Reshaping a nanobody interface against a fungal TUDOR domain protein

A binder at this site faces a surface of mixed charge. Glutamates on a helix lie near lysines and arginines on strands, with a glycine-containing loop and a few small hydrophobic residues close by, so a side chain that suits one patch may be repelled by the next. The target is the hypervirulence associated protein TUDOR domain-containing protein from leotiomyceta, possibly a single domain of it, and the binder is a nanobody (VHH).

Target sequence: MTEKNQPSSKQGEPIEEGDHVYTRIRGGRHEGDVERIVTTQDEAEEEGVKNPPKVIFTDQKGKRVAHNPGTLDITEEAEHGK

Starting nanobody: QVQLQESGGGLVQAGGSLRLSCAASGSTSNIHSMGWYRQAPGKQRELVAAITSKGSTRYANSVKGRFTISRDNAANTVYLQMNSLKPEDTAVYYCNVLSKLSEDEWDNYWGQGTQVTVSS

Predicted structure:
């Protein structure tokens, strides 16, 4: 049994690299494919984020963003760009 | 706002060395991370090495001990010294710079890529 610090989405689903994730934020929304999941302080320092866990992806505007896992939804497909 | 100038790629025999350079210009005061990714044909882009403003380095396992990343803060320039090159290092190498926008958001800048080809 692997004891992995795999964070869960807002709906309680495990988040993995490659998942398409989406969140609503003030002034718009962020969505993209998960590039890295940061769960340790060492990983957080490497990425320059605070308070792991964080889910890192590149959003639709090309920005790299870090979000708390519990604020994210996992979508099967982002065909509507939502 | 940030422009990247890459150099140093080329063709080299296995066991040889190359040094990549990437100079950032423009709005450089908020640069957090500089480094390189690479992409071989038919493969996903992967991190090769990165260095943060605090000097912390990270390397892909496949290059540890052979590649060294370093940074000249005064010139906003990052270097990748690639030693003991192998054919599997053949790829387009892309400079990557992250410029901090806020606590959890960075502008992501990419170079145009430079080809590194290692022949056996």
């Amino acid at each position: 049994m692997t004891e992995k610090n795999q964070p869960s989405s807002k709906q309680g689903e495990p988040i993995e690299e490659g998942d398409h994730v989406y969140t609503r934020i003030r002034g718009g929304r962020h969505e993209g494919d998960v590039e890295r999941i940061v769960t340790t302080q060492d990983e957080a320092e490497e990425e320059g984020v605070k308070n792991p866990p964080k889910v890192i992806f590149t959003d639709q505007k090309g920005k790299r963003v870090a979000h708390n896992p519990g604020t994210l939804d996992i979508t099967e497909e982002a065909e509507h760009g939502k | 706002q940030v422009q990247l100038q890459e150099s140093g790629g080329g063709l080299v025999q296995a066991g040889g060395s190359l040094r990549l350079s990437c100079a950032a210009s423009g709005s450089t005061s908020n640069i957090h991370s500089m480094g390189w990714y690479r992409q071989a044909p038919g493969k996903q882009r992967e991190l090769v090495a990165a260095i943060t403003s605090k000097g912390s380095t990270r390397y892909a396992n496949s290059v540890k001990g052979r590649f060294t990343i370093s940074r000249d803060n005064a010139a906003n320039t990052v270097y990748l010294q690639m030693n003991s090159l192998k054919p599997e290092d053949t790829a387009v190498y892309y400079c990557n710079v992250l410029s901090k926008l806020s606590e959890d958001e960075w502008d992501n800048y990419w170079g145009q890529g430079t080809q590194v080809t290692v022949s056996s």

All structures and outcomes here are computed: each mutant is judged by its predicted interface, with no experiment behind it. Residues are numbered sequentially along each chain, not by an antibody scheme.

In the starting model, the binder's CDR3 runs along target residues K63 to A66, while R58 in its CDR2 forms salt bridges with target E46 and E47. Every replacement is made in the nanobody, on the best design so far, called the current lead.

The first mutant, K100R in CDR3, is expected to enhance affinity. The lysine only grazes G48 in the target loop, whereas arginine forms a hydrogen bond to its backbone. Glycine has no side chain to engage, and the longer reach and multiple donors of arginine probably suit this exposed backbone. The mutant becomes the current lead.

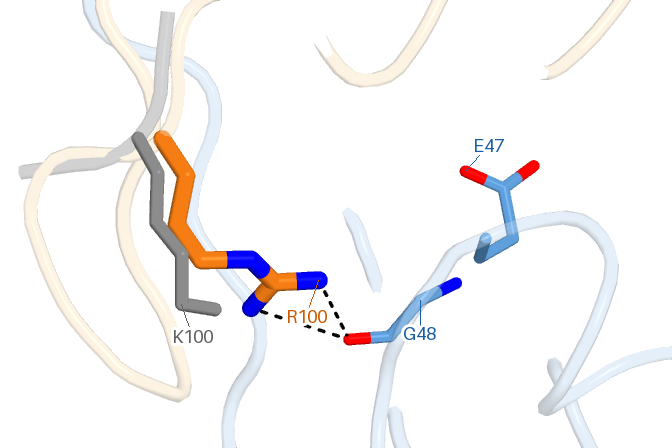
K100R near target E47 and G48, with the old side chain in gray, the new one in orange and target residues in blue. The close-ups each come from a single predicted structure, whose polar contacts are dashed; only those that persist from model to model count as bonds in the text.

W106Q, also in CDR3, is predicted to be strongly deleterious. The tryptophan lies against target V49, R64, V65 and A66, and its backbone hydrogen-bonds to that of R64. With glutamine, the nanobody cannot be placed reliably. Glutamine could make the same backbone bond, so the missing aromatic surface is the likelier cause.

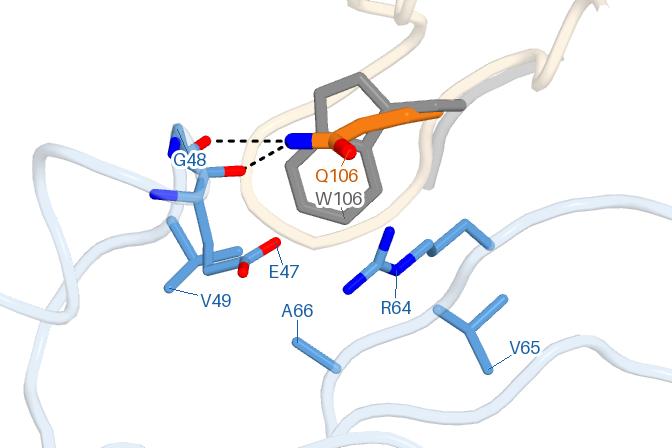
W106Q with target V49, R64, V65 and A66.

Combining R58P in CDR2 with D107G in CDR3 gives a mutant that scores far below the current lead. R58 pairs with target E47 and D107 with target K63, and neither new residue can form such a salt bridge. Proline and glycine also alter backbone flexibility. No dependable binding mode emerges, and the two effects cannot be separated.

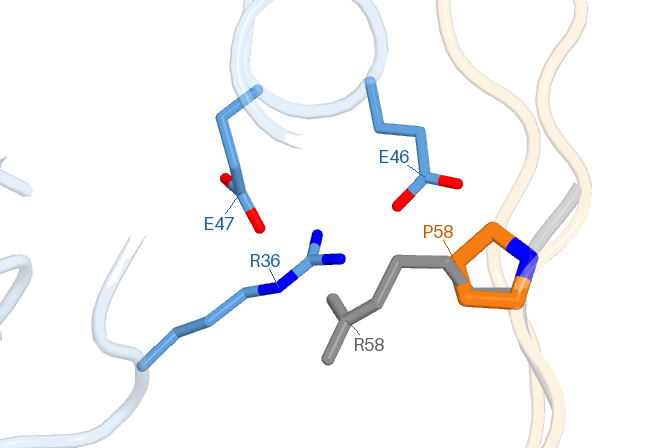
R58P with target R36, E46 and E47.

The adjacent CDR3 replacements E105K and W106F are together computed to be favorable. K105 keeps the contact with target K63 and adds V65, perhaps using its long aliphatic stem. F106 retains the packing and backbone bond with target R64 but exchanges V49, V65 and A66 for G48. Elsewhere, binder H32 gains packing and a hydrogen bond with target G48, and R58 gains a salt bridge to target E46. Neither replacement can take sole credit, and both enter the current lead.

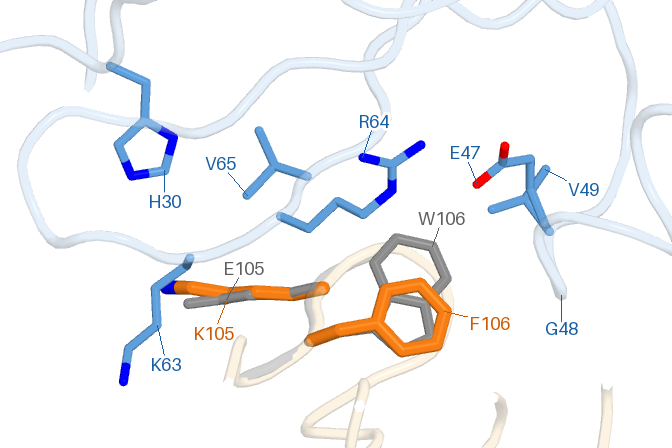
E105K and W106F with target G48, V49, K63, R64 and V65.

L101G with D104E, both in CDR3, is expected to reduce affinity sharply. In the current lead, L101 rests on target K63, and D104 pairs backbone to backbone with target A66. The mutant has no trustworthy placement. Glycine removes a hydrophobic contact and may loosen the loop, while the longer glutamate may fit poorly.

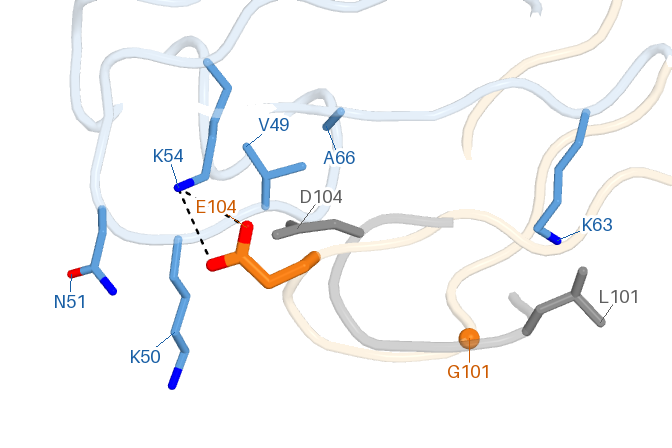
L101G and D104E with target K50, K54, K63 and A66.

A mutant carrying R58W and D104Q is computed to be highly unfavorable. Tryptophan cannot reproduce the salt bridges from R58 to target E46 and E47, although glutamine could in principle keep the backbone bond to target A66. This casts suspicion on position 58, but the modelled complex is too uncertain to confirm it.

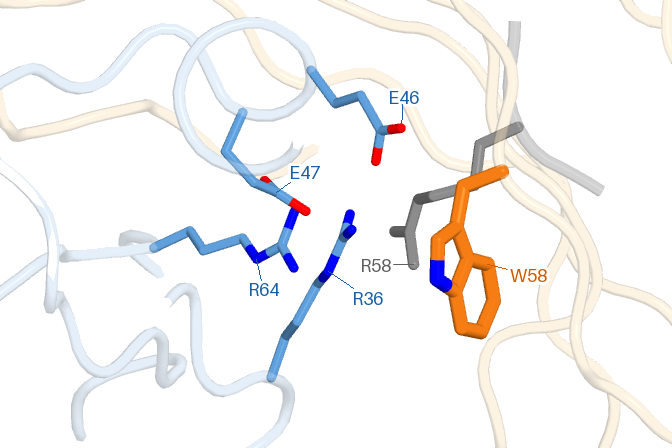
R58W with target R36, E46, E47 and R64.

R100N plus K105D scores far below the current lead. Asparagine may be too short to reach the target G48 backbone, and aspartate lacks the long stem that K105 lays against target K63 and V65. These are inferences from the old contacts, since the mutant finds no convincing orientation.

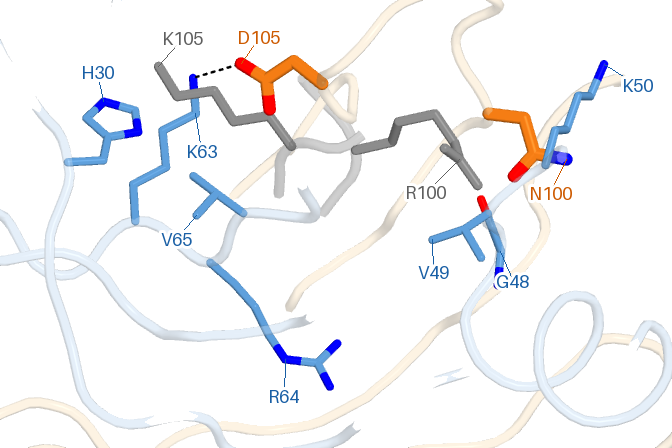
R100N and K105D with target G48, K63 and V65.

Pairing H32T in CDR1 with K105D is predicted to be severely deleterious. H32 covers target E47 and G48 and hydrogen-bonds to the backbones of E46 and G48, a span that threonine probably cannot match. Again the complex is poorly defined. K105D is shared with the previous mutant and could contribute to both losses, but it is not tested alone.

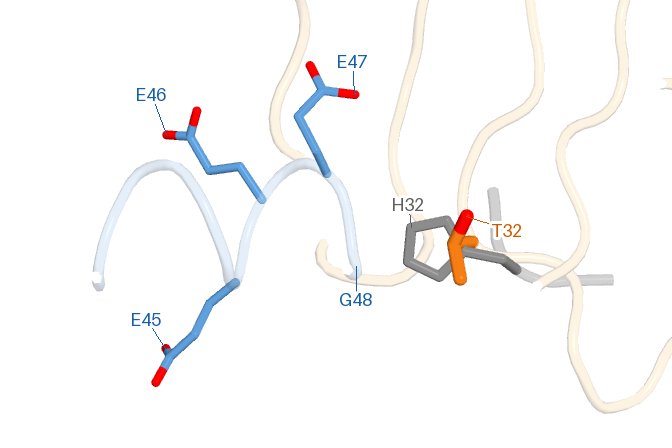
H32T with target E45, E46, E47 and G48.

For R100N with K105W, a large reduction in affinity is expected. The arginine that bonds to target G48 is removed, and a rigid ring replaces the flexible lysine beside target K63 and V65. No reliable structure results. Extra hydrophobic bulk at 105 does not yield a good design in this pairing, though either replacement could be responsible.

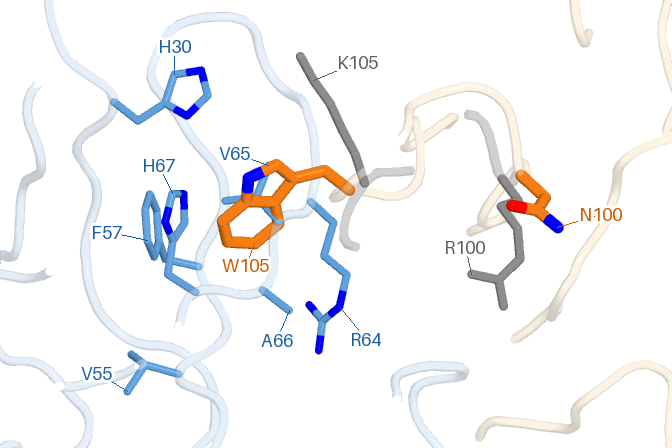
R100N and K105W with target V55, F57, R64, V65 and A66.

The CDR3 pair L98W and D107Q is computed to be very unfavorable. L98 sits against target R64, where tryptophan may be too large, and neutral glutamine cannot keep the salt bridge from D107 to target K63. With the mutant's position unresolved, crowding and lost charge both remain plausible.

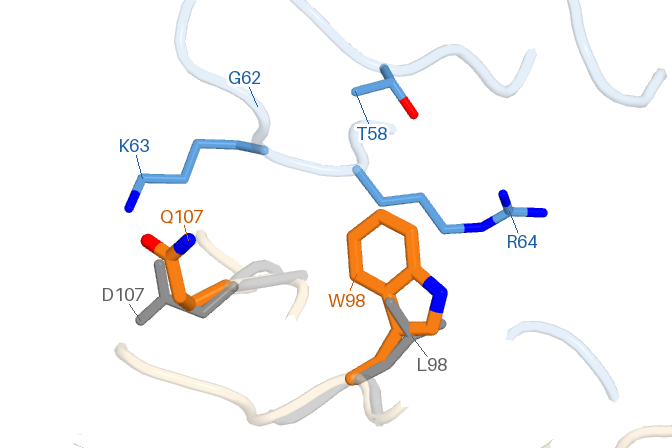
L98W and D107Q with target T58, G62, K63 and R64.

R58N together with E103D in CDR3 scores below the current lead. Asparagine makes no lasting contact, giving up the salt bridges to target E46 and E47, and binder H32 shifts away from target G48. D103 does form a salt bridge with target K50, which E103 only brushed. That gain apparently fails to offset the losses, and neither replacement is kept.

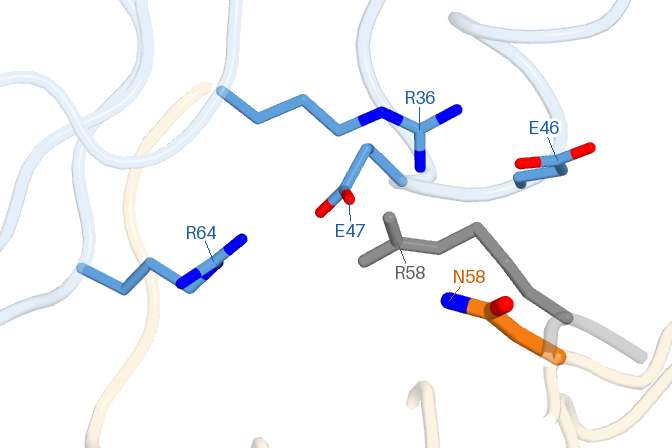
R58N with target R36, E46, E47 and R64.

H32F in CDR1 combined with N108Q in CDR3 is predicted to be beneficial. Phenylalanine still covers target E47 and G48 without the hydrogen bonds of histidine, suggesting that a flat ring can suffice there. N108 only skims the target strand, whereas glutamine, one methylene longer, hydrogen-bonds to target T58. The gain belongs to the pair, and both are carried into the current lead.

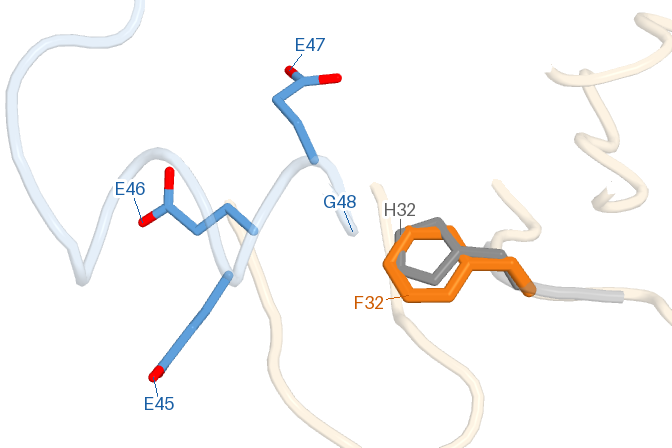
H32F with target E45, E46, E47 and G48.

L98I with L101S is expected to reduce affinity greatly. The two CDR3 leucines lie against target R64 and K63 respectively, and their replacements hardly reach those residues. Arginine and lysine have nonpolar stems that leucine can cover. Isoleucine branches closer to the backbone and serine is small and polar, which may explain the poorer fit.

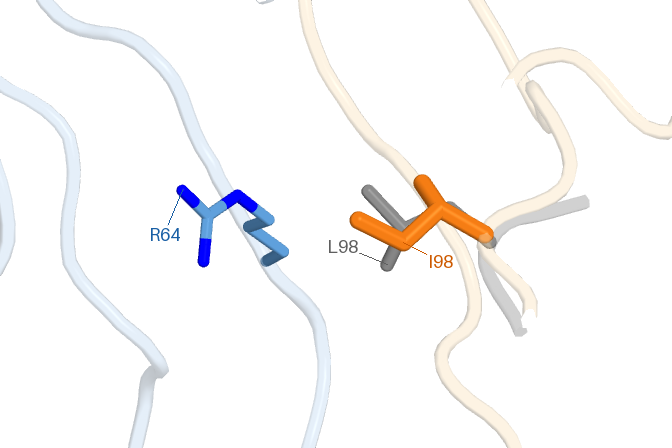
L98I with target R64.

The single replacement Q108G scores far below the current lead. The hydrogen bond to target T58 disappears, and glycine makes no stable contact in its place. This isolates position 108 as important, although added backbone flexibility may contribute alongside the lost bond.

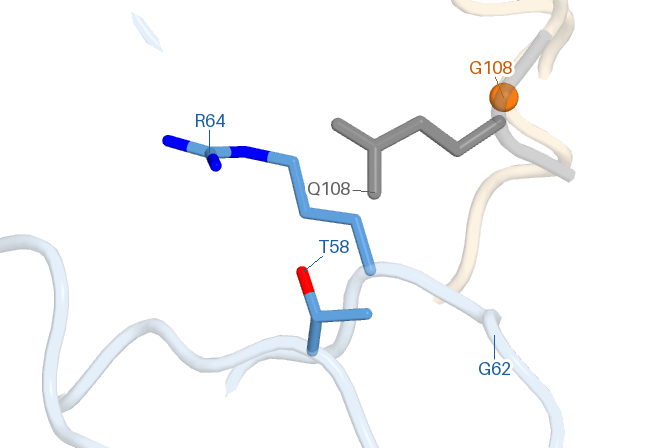
Q108G with target T58, G62 and R64.

R100A plus Q108N is predicted to be strongly deleterious. Alanine has no side-chain donor for the target G48 backbone, and asparagine may fall short of target T58. The model gives no clear binding mode. Earlier leads were placed on the target with N108, which hints that losing R100 matters, without isolating it.

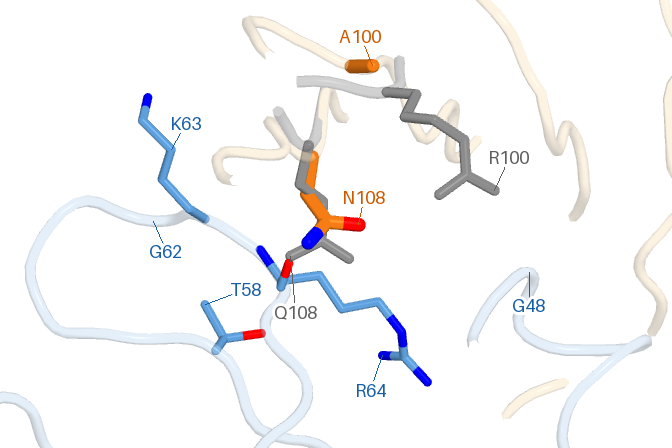
R100A and Q108N with target G48, T58, G62 and R64.

D104S in CDR3 is predicted to be neutral. Serine loses a salt bridge to target K54 but preserves the packing and backbone hydrogen bond with target A66. The backbone pairing therefore seems to matter more here than the charge. The current lead keeps D104.

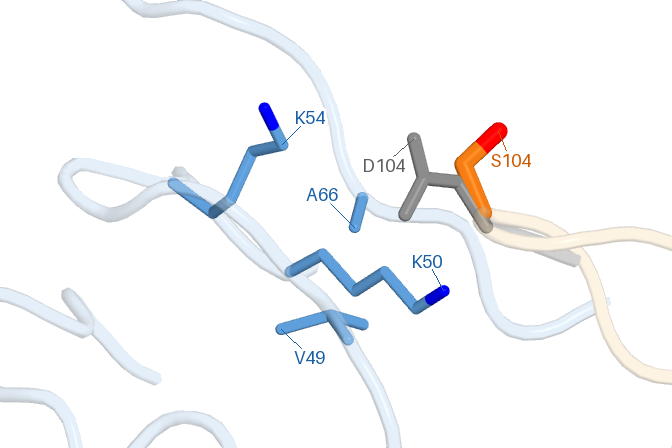
D104S with target V49, K50, K54 and A66.

Together, D107E and Q108D are computed to be highly unfavorable. Glutamate keeps the charge that pairs with target K63 but changes its reach, while aspartate is shorter than Q108 and lacks an amide donor for target T58. The mutant cannot be positioned with confidence. Adding negative charge near this basic strand is apparently no substitute for fit.

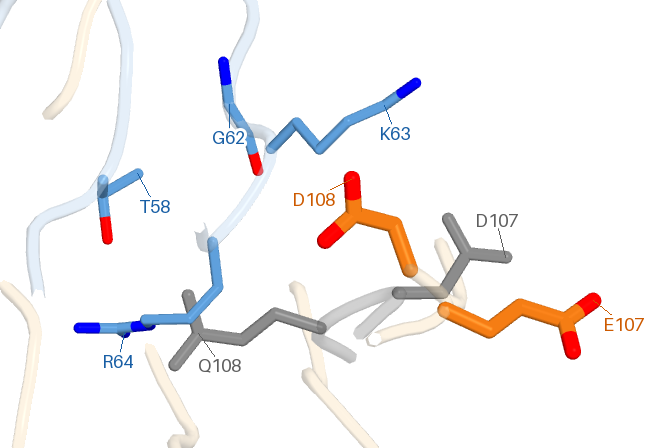
D107E and Q108D with target T58, G62, K63 and R64.

F106H is expected to reduce affinity. Histidine keeps the contact with target G48 and the backbone bond to target R64, but no longer packs against R64. Binder E103 and D104 gain contacts with target K50 without making up the difference. The smaller, more polar ring probably covers this patch less well.

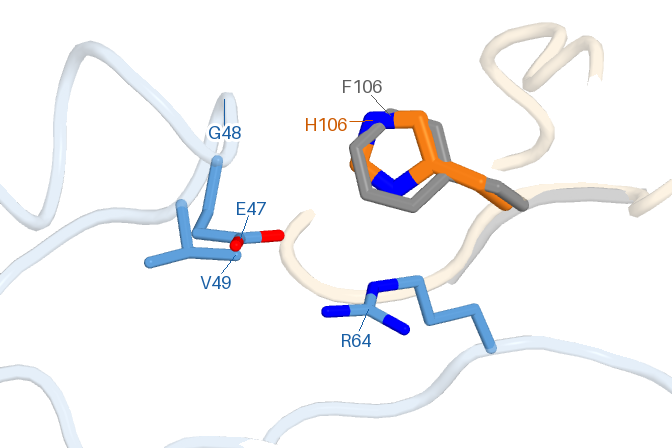
F106H with target E47, G48, V49 and R64.

The best design overall carries H32F, K100R, E105K, W106F and N108Q. It scores far above the starting nanobody, although its predicted interface is only moderately confident and real binding is untested.

Final nanobody: QVQLQESGGGLVQAGGSLRLSCAASGSTSNIFSMGWYRQAPGKQRELVAAITSKGSTRYANSVKGRFTISRDNAANTVYLQMNSLKPEDTAVYYCNVLSRLSEDKFDQYWGQGTQVTVSS

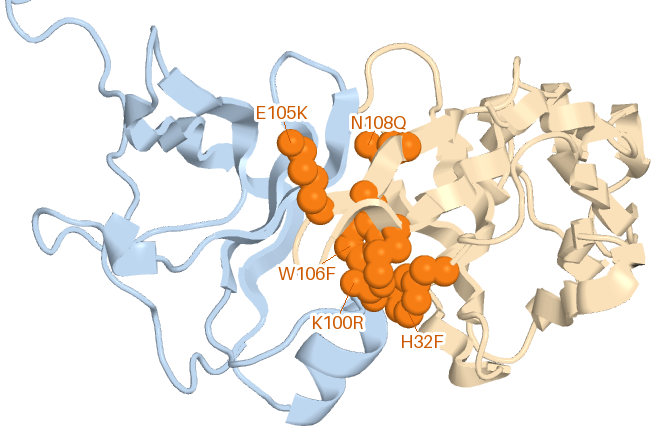
The whole final complex, with the target in pale blue, the binder in pale orange and side chains that differ from the start as orange spheres.

The predictions favor a binder whose CDR3 pairs with the target strand, through backbone bonds from position 104 to A66 and from 106 to R64. Position 104 accepts aspartate or serine, while 106 does best with a hydrophobic aromatic ring. Around these, the preferred design has leucines at 98 and 101 against target R64 and K63, lysine at 105 along K63 and V65, aspartate at 107 paired with K63, and glutamine at 108 reaching T58. On the helix and loop side, it has arginine at 58 for the target glutamates, arginine at 100 for the G48 backbone, and a flat ring at 32 over E47 and G48.

The clearest things to avoid, from single replacements, are glutamine or histidine at 106 and glycine at 108. Paired replacements also argue, less directly, against removing either arginine, altering the leucines or D107, and placing aspartate or tryptophan at 105. On this charged surface, the models appear to reward side-chain length and shape as well as complementary charge.